User: The target is profilin from Actinomycetes.

Target sequence: MNDWQHYVDHDLIGSGKVNRAAIVGLDGGIVAASEGYTLSREEQLSLIEGFKDLARVQANGIRLAGRKFFVIQDDPSSIYAKKHADGATVVKTFRCIIVAEYDAPIQMTESVAIVESFADDLRKAGD

Starting binder, an 80-residue minibinder: GAVEEGDEDEEESERREEQFQFLQQLLFEALEARDKDPEYYSPLLRIAQRLLERRGDDSEQVRELKAEVERELAEAEAQQ

Predicted structure:
């Protein structure tokens, strides 16, 4: 049995490489989120649609909790984006989208490693 | 004014350089992880490999980085 809130609080936040995180269902809806972290419905839907149109994401960036991030890397399952020294890792699995932000002095590569490993674990479980 | 080839090339070049630097950083982090956090050694290399495979350019620098990542992946798999 999956405990999505536990995953967010312990595997993502508890890693020390993620400051705020949420898990979004592929048809919209917050499955779990770290305390105080709110993605608007528009932001959720834009991420879902964004994976279907990466050129638009590259051109416009992504918006998370009202903050705009500019894309550094992207592929069909992942978007890595930056806002100054802060950044975000967004990863789509079979059943959800993981959203994870980090603040300086955490490095993007450190946060990406945590989030991608977590996504791989979810995929192995069929999620 | 009008869109200029020089400006677009410069912006595209800066973006490509930033993306390449991120990939180099992934390899650096993987090499550090080999001793400190071995559980991340192979995963970081696989991320770098995936992103390098998606690049549309095949410059000398990109080919050299791909080769280095491939050598490290081979070492990582041999140690498992």
């Amino acid at each position: 049995m999956n405990d999505w809130q536990h995953y967010v609080d312990h595997d993502l936040i508890g890693s020390g490489k993620v400051n705020r995180a949420a898990i979004v269902g592929l048809d919209g809806g917050i499955v779990a989120a770290s305390e105080g972290y709110t993605l608007s419905r528009e932001e959720q839907l834009s991420l879902i649609e964004g994976f279907k149109d990466l050129a638009r994401v590259q051109a416009n960036g992504i918006r998370l909790a009202g903050r705009k991030f500019f894309v550094i890397q992207d592929d069909p399952s992942s978007i890595y984006a930056k806002k100054h020294a802060d950044g975000a890792t967004v990863v789509k699995t079979f059943r959800c989208i993981i959203v994870a932000e980090y603040d300086a002095p955490i490095q993007m590569t450190e946060s990406v490693a945590i989030v991608e490993s977590f996504a791989d674990d979810l995929r192995k479980a069929g999620d | 004014g009008a869109v200029e080839e020089g400006d677009e090339d410069e912006e595209e070049s800066e973006r490509r350089e930033e993306q390449f630097q991120f990939l180099q950083q992934l390899l650096f982090e993987a090499l550090e992880a080999r001793d400190k956090d071995p559980e991340y050694y192979s995963p970081l290399l696989r991320i770098a490999q995936r992103l390098l495979e998606r690049r549309g350019d095949d410059s000398e620098q990109v080919r050299e980085l791909k080769a280095e990542v491939e050598r490290e992946l081979a070492e990582a798999e041999a140690q498992q």

Model: Every structure and outcome here is a computed prediction, and none has been confirmed by experiment.

User: How does R50->Y + R54->K in the binder alter its interaction with the target?

Model: The predicted interaction is diminished. On the binder's second helix, R50 forms salt bridges with target D75 and E116 and a hydrogen bond to Y80, while R54 rests against D75 and P76. The mutant has no reliable placement. Losing a positive charge beside those acids is a plausible cause, though the mutations are not separated. The starting binder remains the template, the best design so far, on which each new one is built.

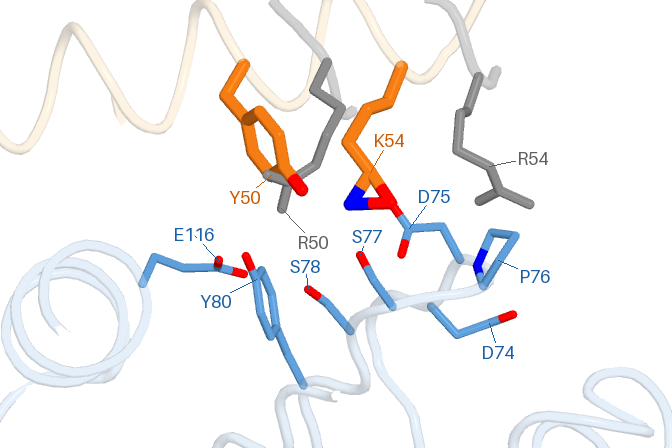
R50->Y + R54->K near target D75, P76, Y80 and E116, with old side chains in gray, new ones in orange and target residues in blue. Here and below, any dashes link polar atoms that lie close in one sampled model; only those that persist from model to model count as bonds in the text.

User: Does the F22->Y + R54->E design gain or lose affinity?

Model: Neither; predicted affinity is about the same, but the binder docks differently. F22, on the first helix, sits against target Q73, Y80, M108 and T109, whereas Y22 meets A59, N60, G61, K68 and F70. E54 makes no lasting contact. The similar result therefore does not show that the original site accepts tyrosine. The template stays.

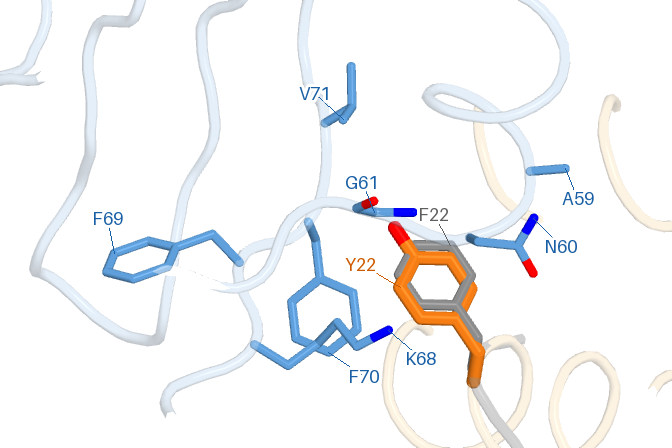
F22->Y near target A59, N60, G61, K68 and F70, with the old binder laid onto the new pose.

User: Would D35->G be worth keeping for binding?

Model: Not especially; predicted binding barely changes. Neither side chain at this first-helix position engages the target. Elsewhere, binder F22 picks up target I72, and binder Q19 loses its hydrogen bond to the I72 backbone. The mutation is dropped.

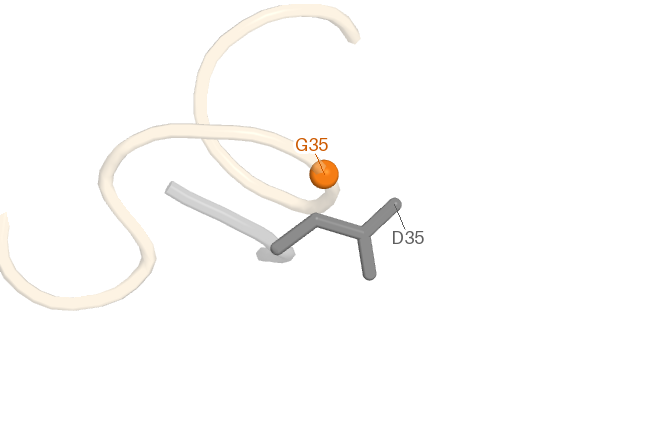
D35->G, with no target residue close enough to draw.

User: Does E39->K + P43->V weaken the interaction?

Model: No, the predicted interaction tightens greatly, and this design becomes the template. Binder P43 only grazes target S117, while V43 settles against A113 on the same target helix. Valine offers a compact nonpolar surface and restores the backbone NH that proline lacks, which may steady the second helix. Neither E39 nor K39 holds a contact here, although the charge reversal could suit the acidic surroundings. The credit belongs to the pair.

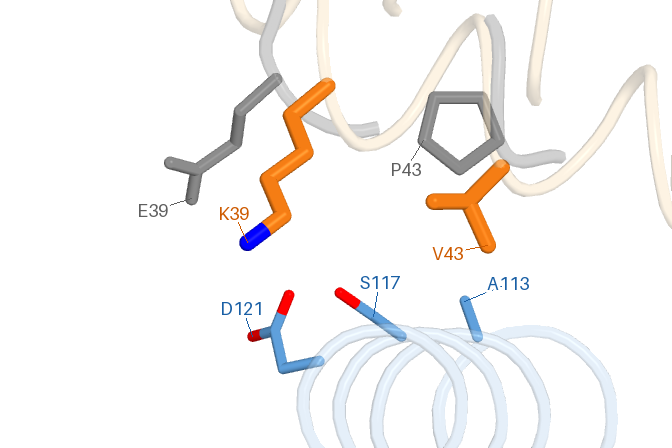
P43->V + E39->K near target A113, S117 and D121.

User: What does L26->Q + V43->N + R50->Y do to the interaction?

Model: It is sharply diminished in the prediction, with no dependable pose. Binder L26 against target T109 and V43 against A113 both turn polar, and position 50 loses the charge it presents to D75 and E116. Any of these could contribute, and none is kept.

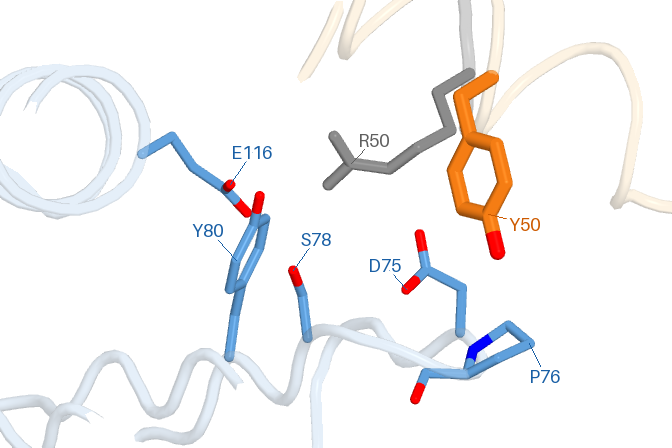
R50->Y near target D75, Y80 and E116, with the variant laid onto the template's pose.

User: Is affinity gained or lost with F22->S + R50->K?

Model: A great deal of predicted affinity is lost, and the binder finds no convincing position. Serine is far too small to replace the F22 ring against target Q73, Y80, M108 and T109. Lysine keeps the charge of R50, so I suspect the missing ring more, though this design cannot establish that. The template is unchanged.

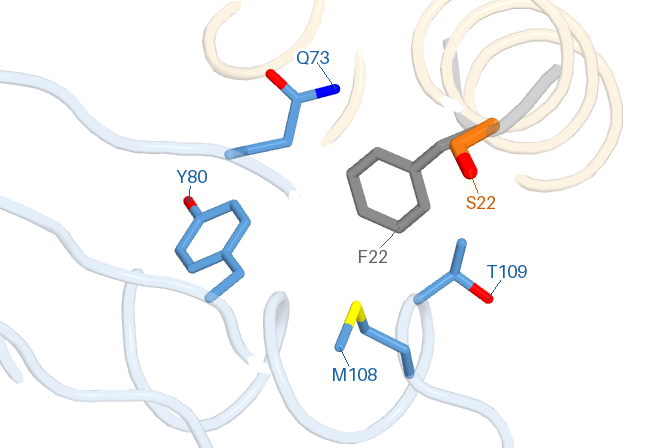
F22->S near target Q73, Y80, M108 and T109, with the variant laid onto the template's pose.

User: If Q19->H + Q25->N were adopted, would binding benefit?

Model: No, predicted binding declines, so both are set aside. Binder Q19 hydrogen-bonds to the backbone of target I72 and, through its own backbone, to Q73. H19 still leans on Q73 but makes neither bond. The shorter N25 hardly reaches target T109, which Q25 lies against. Glutamine's reach and flexibility may matter at either position.

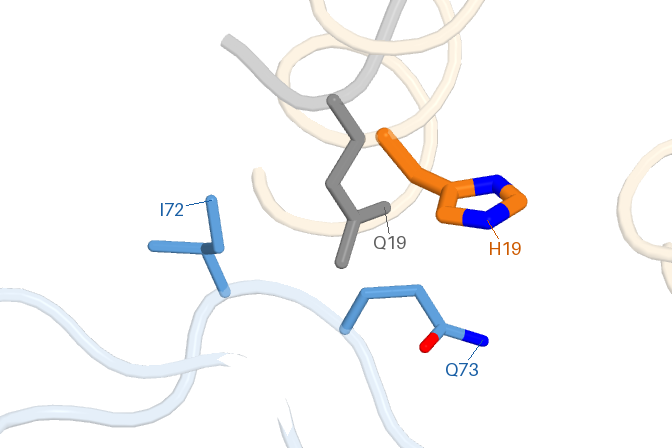
Q19->H beside target I72 and Q73.

User: Does R15->Q + Y40->L loosen the complex?

Model: No, the modelled interaction is essentially unaffected. Binder R15 only brushes target Q58, and Q15 loses that touch. Y40 rests on target A113, which L40 just skims. Neither original side chain seems to carry much in this template, which stays as it is.

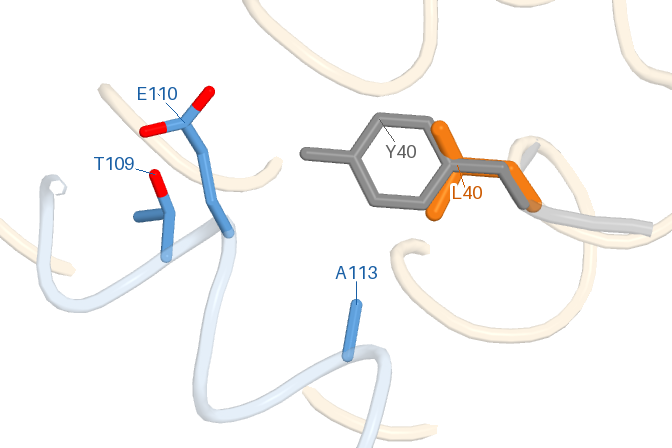
Y40->L near target T109, E110 and A113.

User: How does V43->N on its own alter the interaction?

Model: The predicted interaction is diminished. Binder V43 fits against target A113, but N43 makes only glancing contact with A113 and S117, and binder Q25 also slips off T109. This single mutation supports valine's role: a polar amide is probably a poor partner for alanine's methyl group. V43 stays.

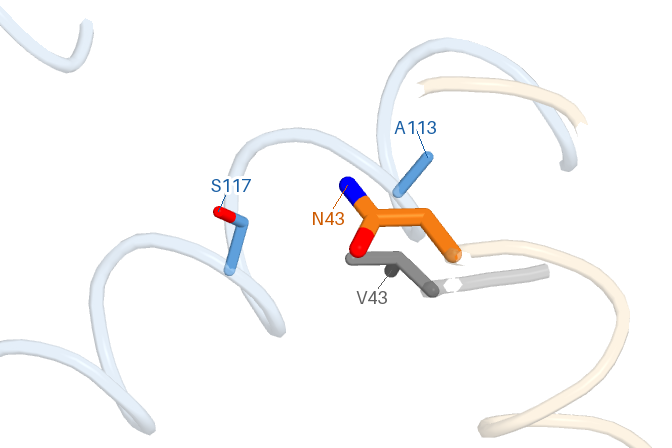
V43->N beside target A113 and S117.

User: Does R46->Y + L51->Q + R54->K gain or lose affinity?

Model: It loses predicted affinity and is not carried forward. Binder Q51 trades the leucine's contact with target Q73 for a hydrogen bond to D75, while K54 keeps D75 but lets go of P76. Position 46 has no lasting contact either way. The new hydrogen bond may not repay the lost packing, or removing R46's charge near an acidic surface may be the cost.

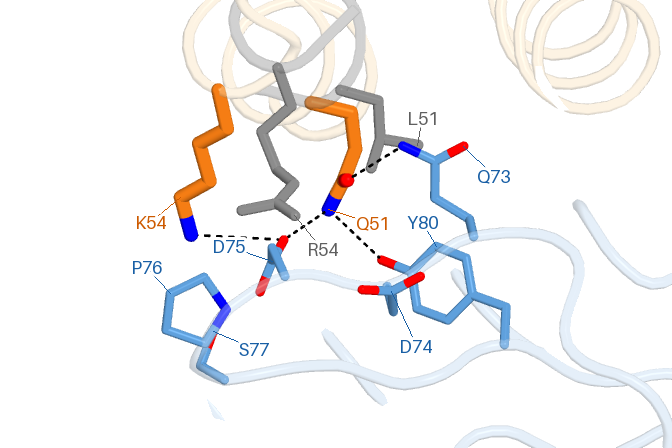
R54->K + L51->Q near target Q73, D75 and P76.

User: Would Y40->V + R50->N + L51->S be worth adopting?

Model: Not especially; computed binding barely changes, and the template stands. Binder N50 gives up all of arginine's bonds to target D75, E116 and Y80. V40 only grazes A113, and binder V43 and Q19 lose their packing against A113 and Q73. In exchange, S51 hydrogen-bonds to Q73 and binder R46 forms a salt bridge with E116. R50 is thus replaceable, perhaps because a neighboring arginine can take over part of its job.

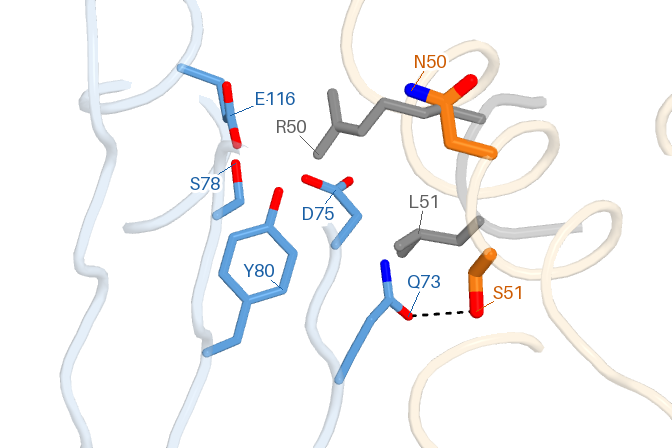
R50->N + L51->S near target Q73, D75, Y80 and E116.

User: Does Q19->E + F22->E + L44->F weaken the interaction?

Model: Yes, it weakens the predicted interaction severely, leaving no trustworthy pose. E22 would put a charge where the binder's ring meets target Y80 and M108, and E19 lacks the amide that can donate a hydrogen bond to the target's I72 backbone. F44 adds bulk where leucine only skims target T109 and A113. The blame cannot be divided, and all are discarded.

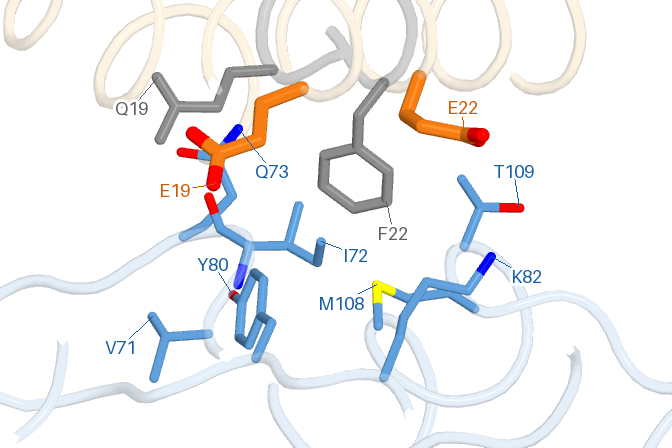
F22->E + Q19->E near target I72, Q73, Y80 and M108, with the variant laid onto the template's pose.

User: What effect does R54->I have on the interaction?

Model: The predicted interaction is enhanced, and I54 enters the template. Binder R54 lies against target D75 and P76 without forming a salt bridge, and I54 keeps only D75. The contacts do not explain the gain; possibly a long, flexible side chain is unnecessary at this edge.

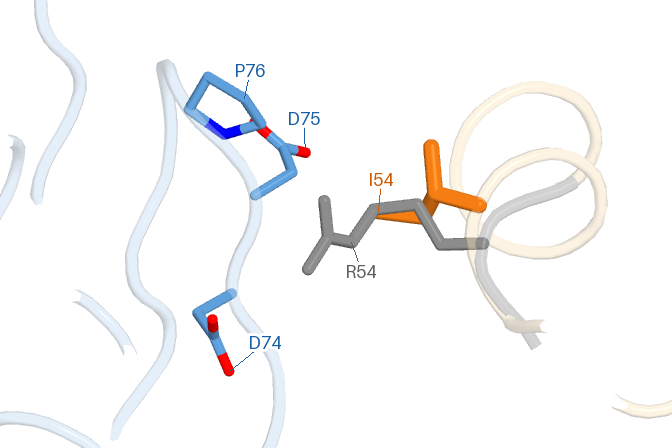
R54->I near target D74, D75 and P76.

User: Does affinity rise or fall with Q19->M + L26->V?

Model: Predicted affinity falls, so the template is retained. Methionine cannot reproduce binder Q19's hydrogen bond to the target's I72 backbone, and it only brushes I72 and Q73. The shorter V26 largely withdraws from target T109. Binder R15 gains contact with target F70, V71 and I72, apparently too little to compensate.

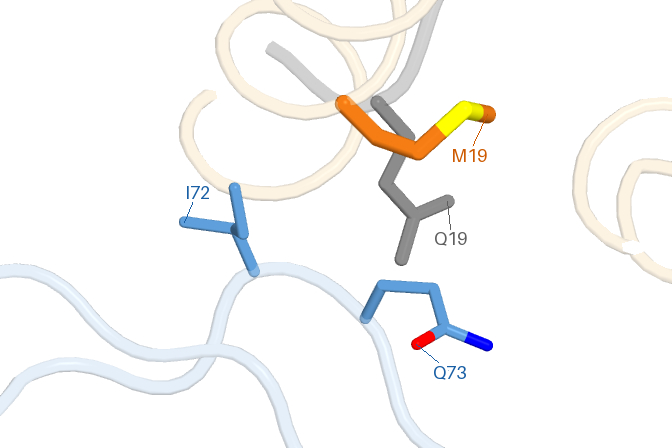
Q19->M beside target I72 and Q73.

User: Would Q19->M + R50->V be worth keeping?

Model: No, predicted binding declines steeply, and no pose is credible. The binder loses the side chain that bonds to the target's I72 backbone along with the one that bonds to D75, E116 and Y80. Designs lacking either Q19 or R50 can still dock, so removing polar anchors from both helices together may be too much.

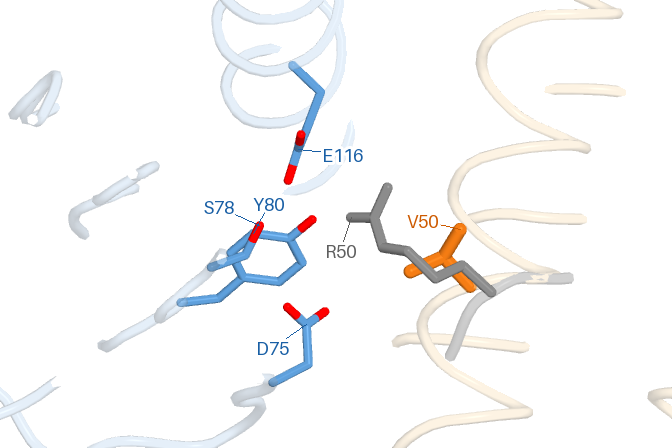
R50->V near target D75, Y80 and E116, with the variant laid onto the template's pose.

User: Does F22->E + V43->T + I54->M weaken the interaction?

Model: Yes, the modelled interaction is far weaker, and the placement is unreliable. Glutamate again replaces the binder's ring against target Y80, M108 and T109. T43 adds a hydroxyl by target A113, and M54 alters the residue next to D75. Burying a charge at 22 is the likeliest problem, though it is not isolated. None is kept.

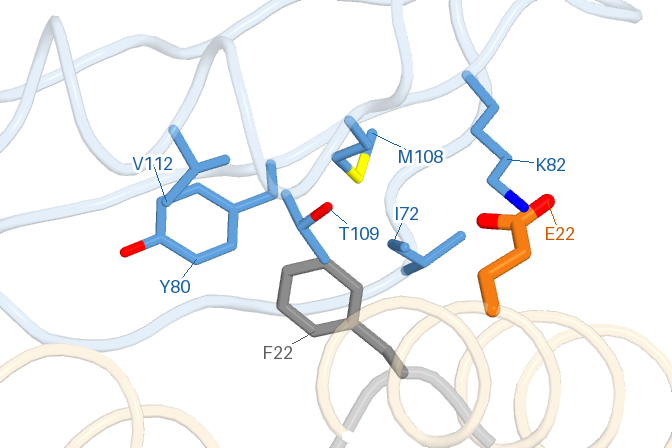
F22->E near target Y80, M108, T109 and V112, with the variant laid onto the template's pose.

User: How does Y40->I + R50->K + L51->V change the interaction?

Model: The predicted interaction is enhanced, making this the template. Binder K50 lies along target D75 and keeps that salt bridge, without arginine's bonds to E116 and Y80. V51 preserves the contact with Q73, while I40 only grazes A113 and S117, where tyrosine rested on E110 and A113.

The first helix also shifts its contacts: binder R15 meets target F70 and I72, and binder E18 forms a salt bridge with K82. Binder Q19, E29 and I54 lose packing against Q73, T109 and D75, respectively. The smaller side chains may let the binder seat differently, but no single one earns the credit.

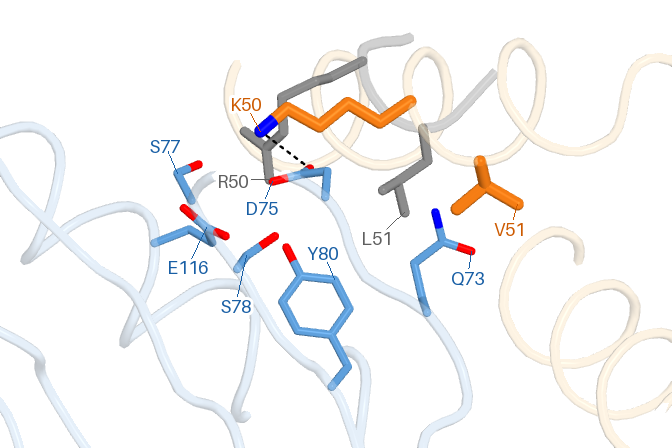
R50->K + L51->V near target Q73, D75, Y80 and E116.

User: Does E11->L + E29->Y + K50->R gain or lose affinity?

Model: Neither; predicted affinity is about unchanged. Binder L11 rests against target F70, which glutamate hardly reaches. Y29 lies on T109 and E110, removing a like-charge pairing with E110 but also a hydrogen bond to T109, and binder Q25 loses T109. R50 engages D75 just as lysine does. Gains and losses may cancel, and the template stays.

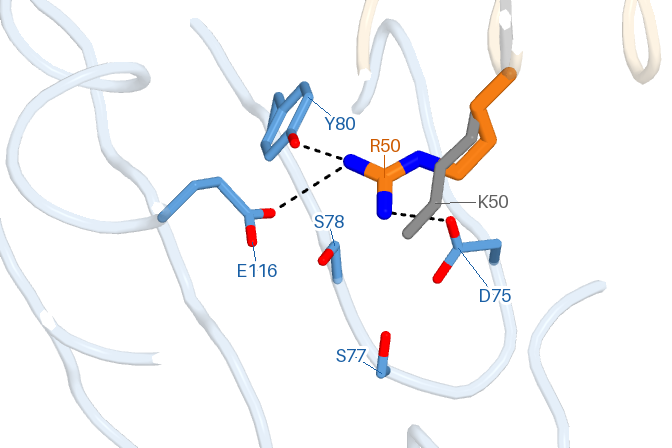
K50->R near target D75, Y80 and E116.

User: If E4->S + I54->S + V62->A were adopted, would they be worth keeping?

Model: Yes, predicted binding improves, and they join the template. Binder I54 now only skims target Q73 and D74, whereas S54 hydrogen-bonds to Q73. Position 4, in a loop, and position 62, on the third helix, make no lasting target contact before or after. The new bond is the most visible explanation, though indirect effects from the other mutations remain possible.

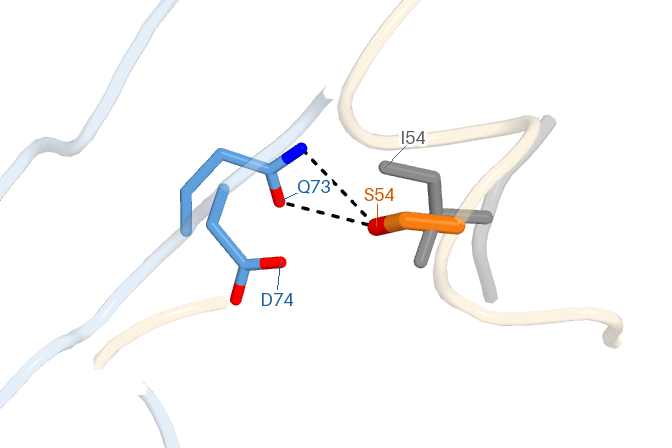
I54->S beside target Q73 and D74.

User: Which design is best overall?

Model: This last one, which has a confidently modelled interface and is predicted to bind far better than the start. It carries E4->S + E39->K + Y40->I + P43->V + R50->K + L51->V + R54->S + V62->A.

Final sequence: GAVSEGDEDEEESERREEQFQFLQQLLFEALEARDKDPKIYSVLLRIAQKVLESRGDDSEQARELKAEVERELAEAEAQQ

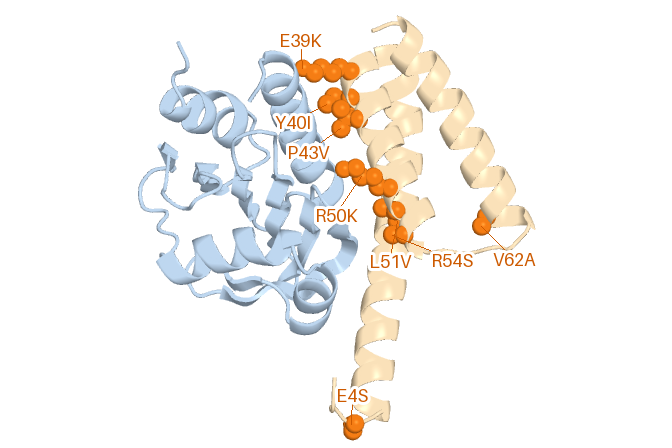
The final complex, with the target in pale blue, the binder in pale orange and side chains that differ from the start as orange spheres.

User: What does this target want from a binder?

Model: The predictions favor two helices spanning the target's strands around I72 to K82 and its helix from M108 to D121. The nonpolar center is binder F22 against target Y80, M108, T109 and V112, supported by L26 on T109, V43 on A113 and S117, and I47 on Y80, V112 and E116.

Polar contacts surround it. Binder Q19 hydrogen-bonds to target Q73 and the I72 backbone, S54 to Q73, and E29 to T109. Binder R15 lies across target Q58 and F70 to I72, Q25 against T109, and V51 against Q73. Charges are complementary: binder K39, R46 and K50 pair with target D121, D120 and D75, and binder E18 with K82. Lysine or arginine suits position 50, compact side chains suit 51 and 54, and position 40 is tolerant.

The predictions disfavor asparagine at 43. With less certainty, because the mutations come in combinations, they also argue against small or acidic residues at 22, replacing Q19 or L26, and tyrosine or valine at 50.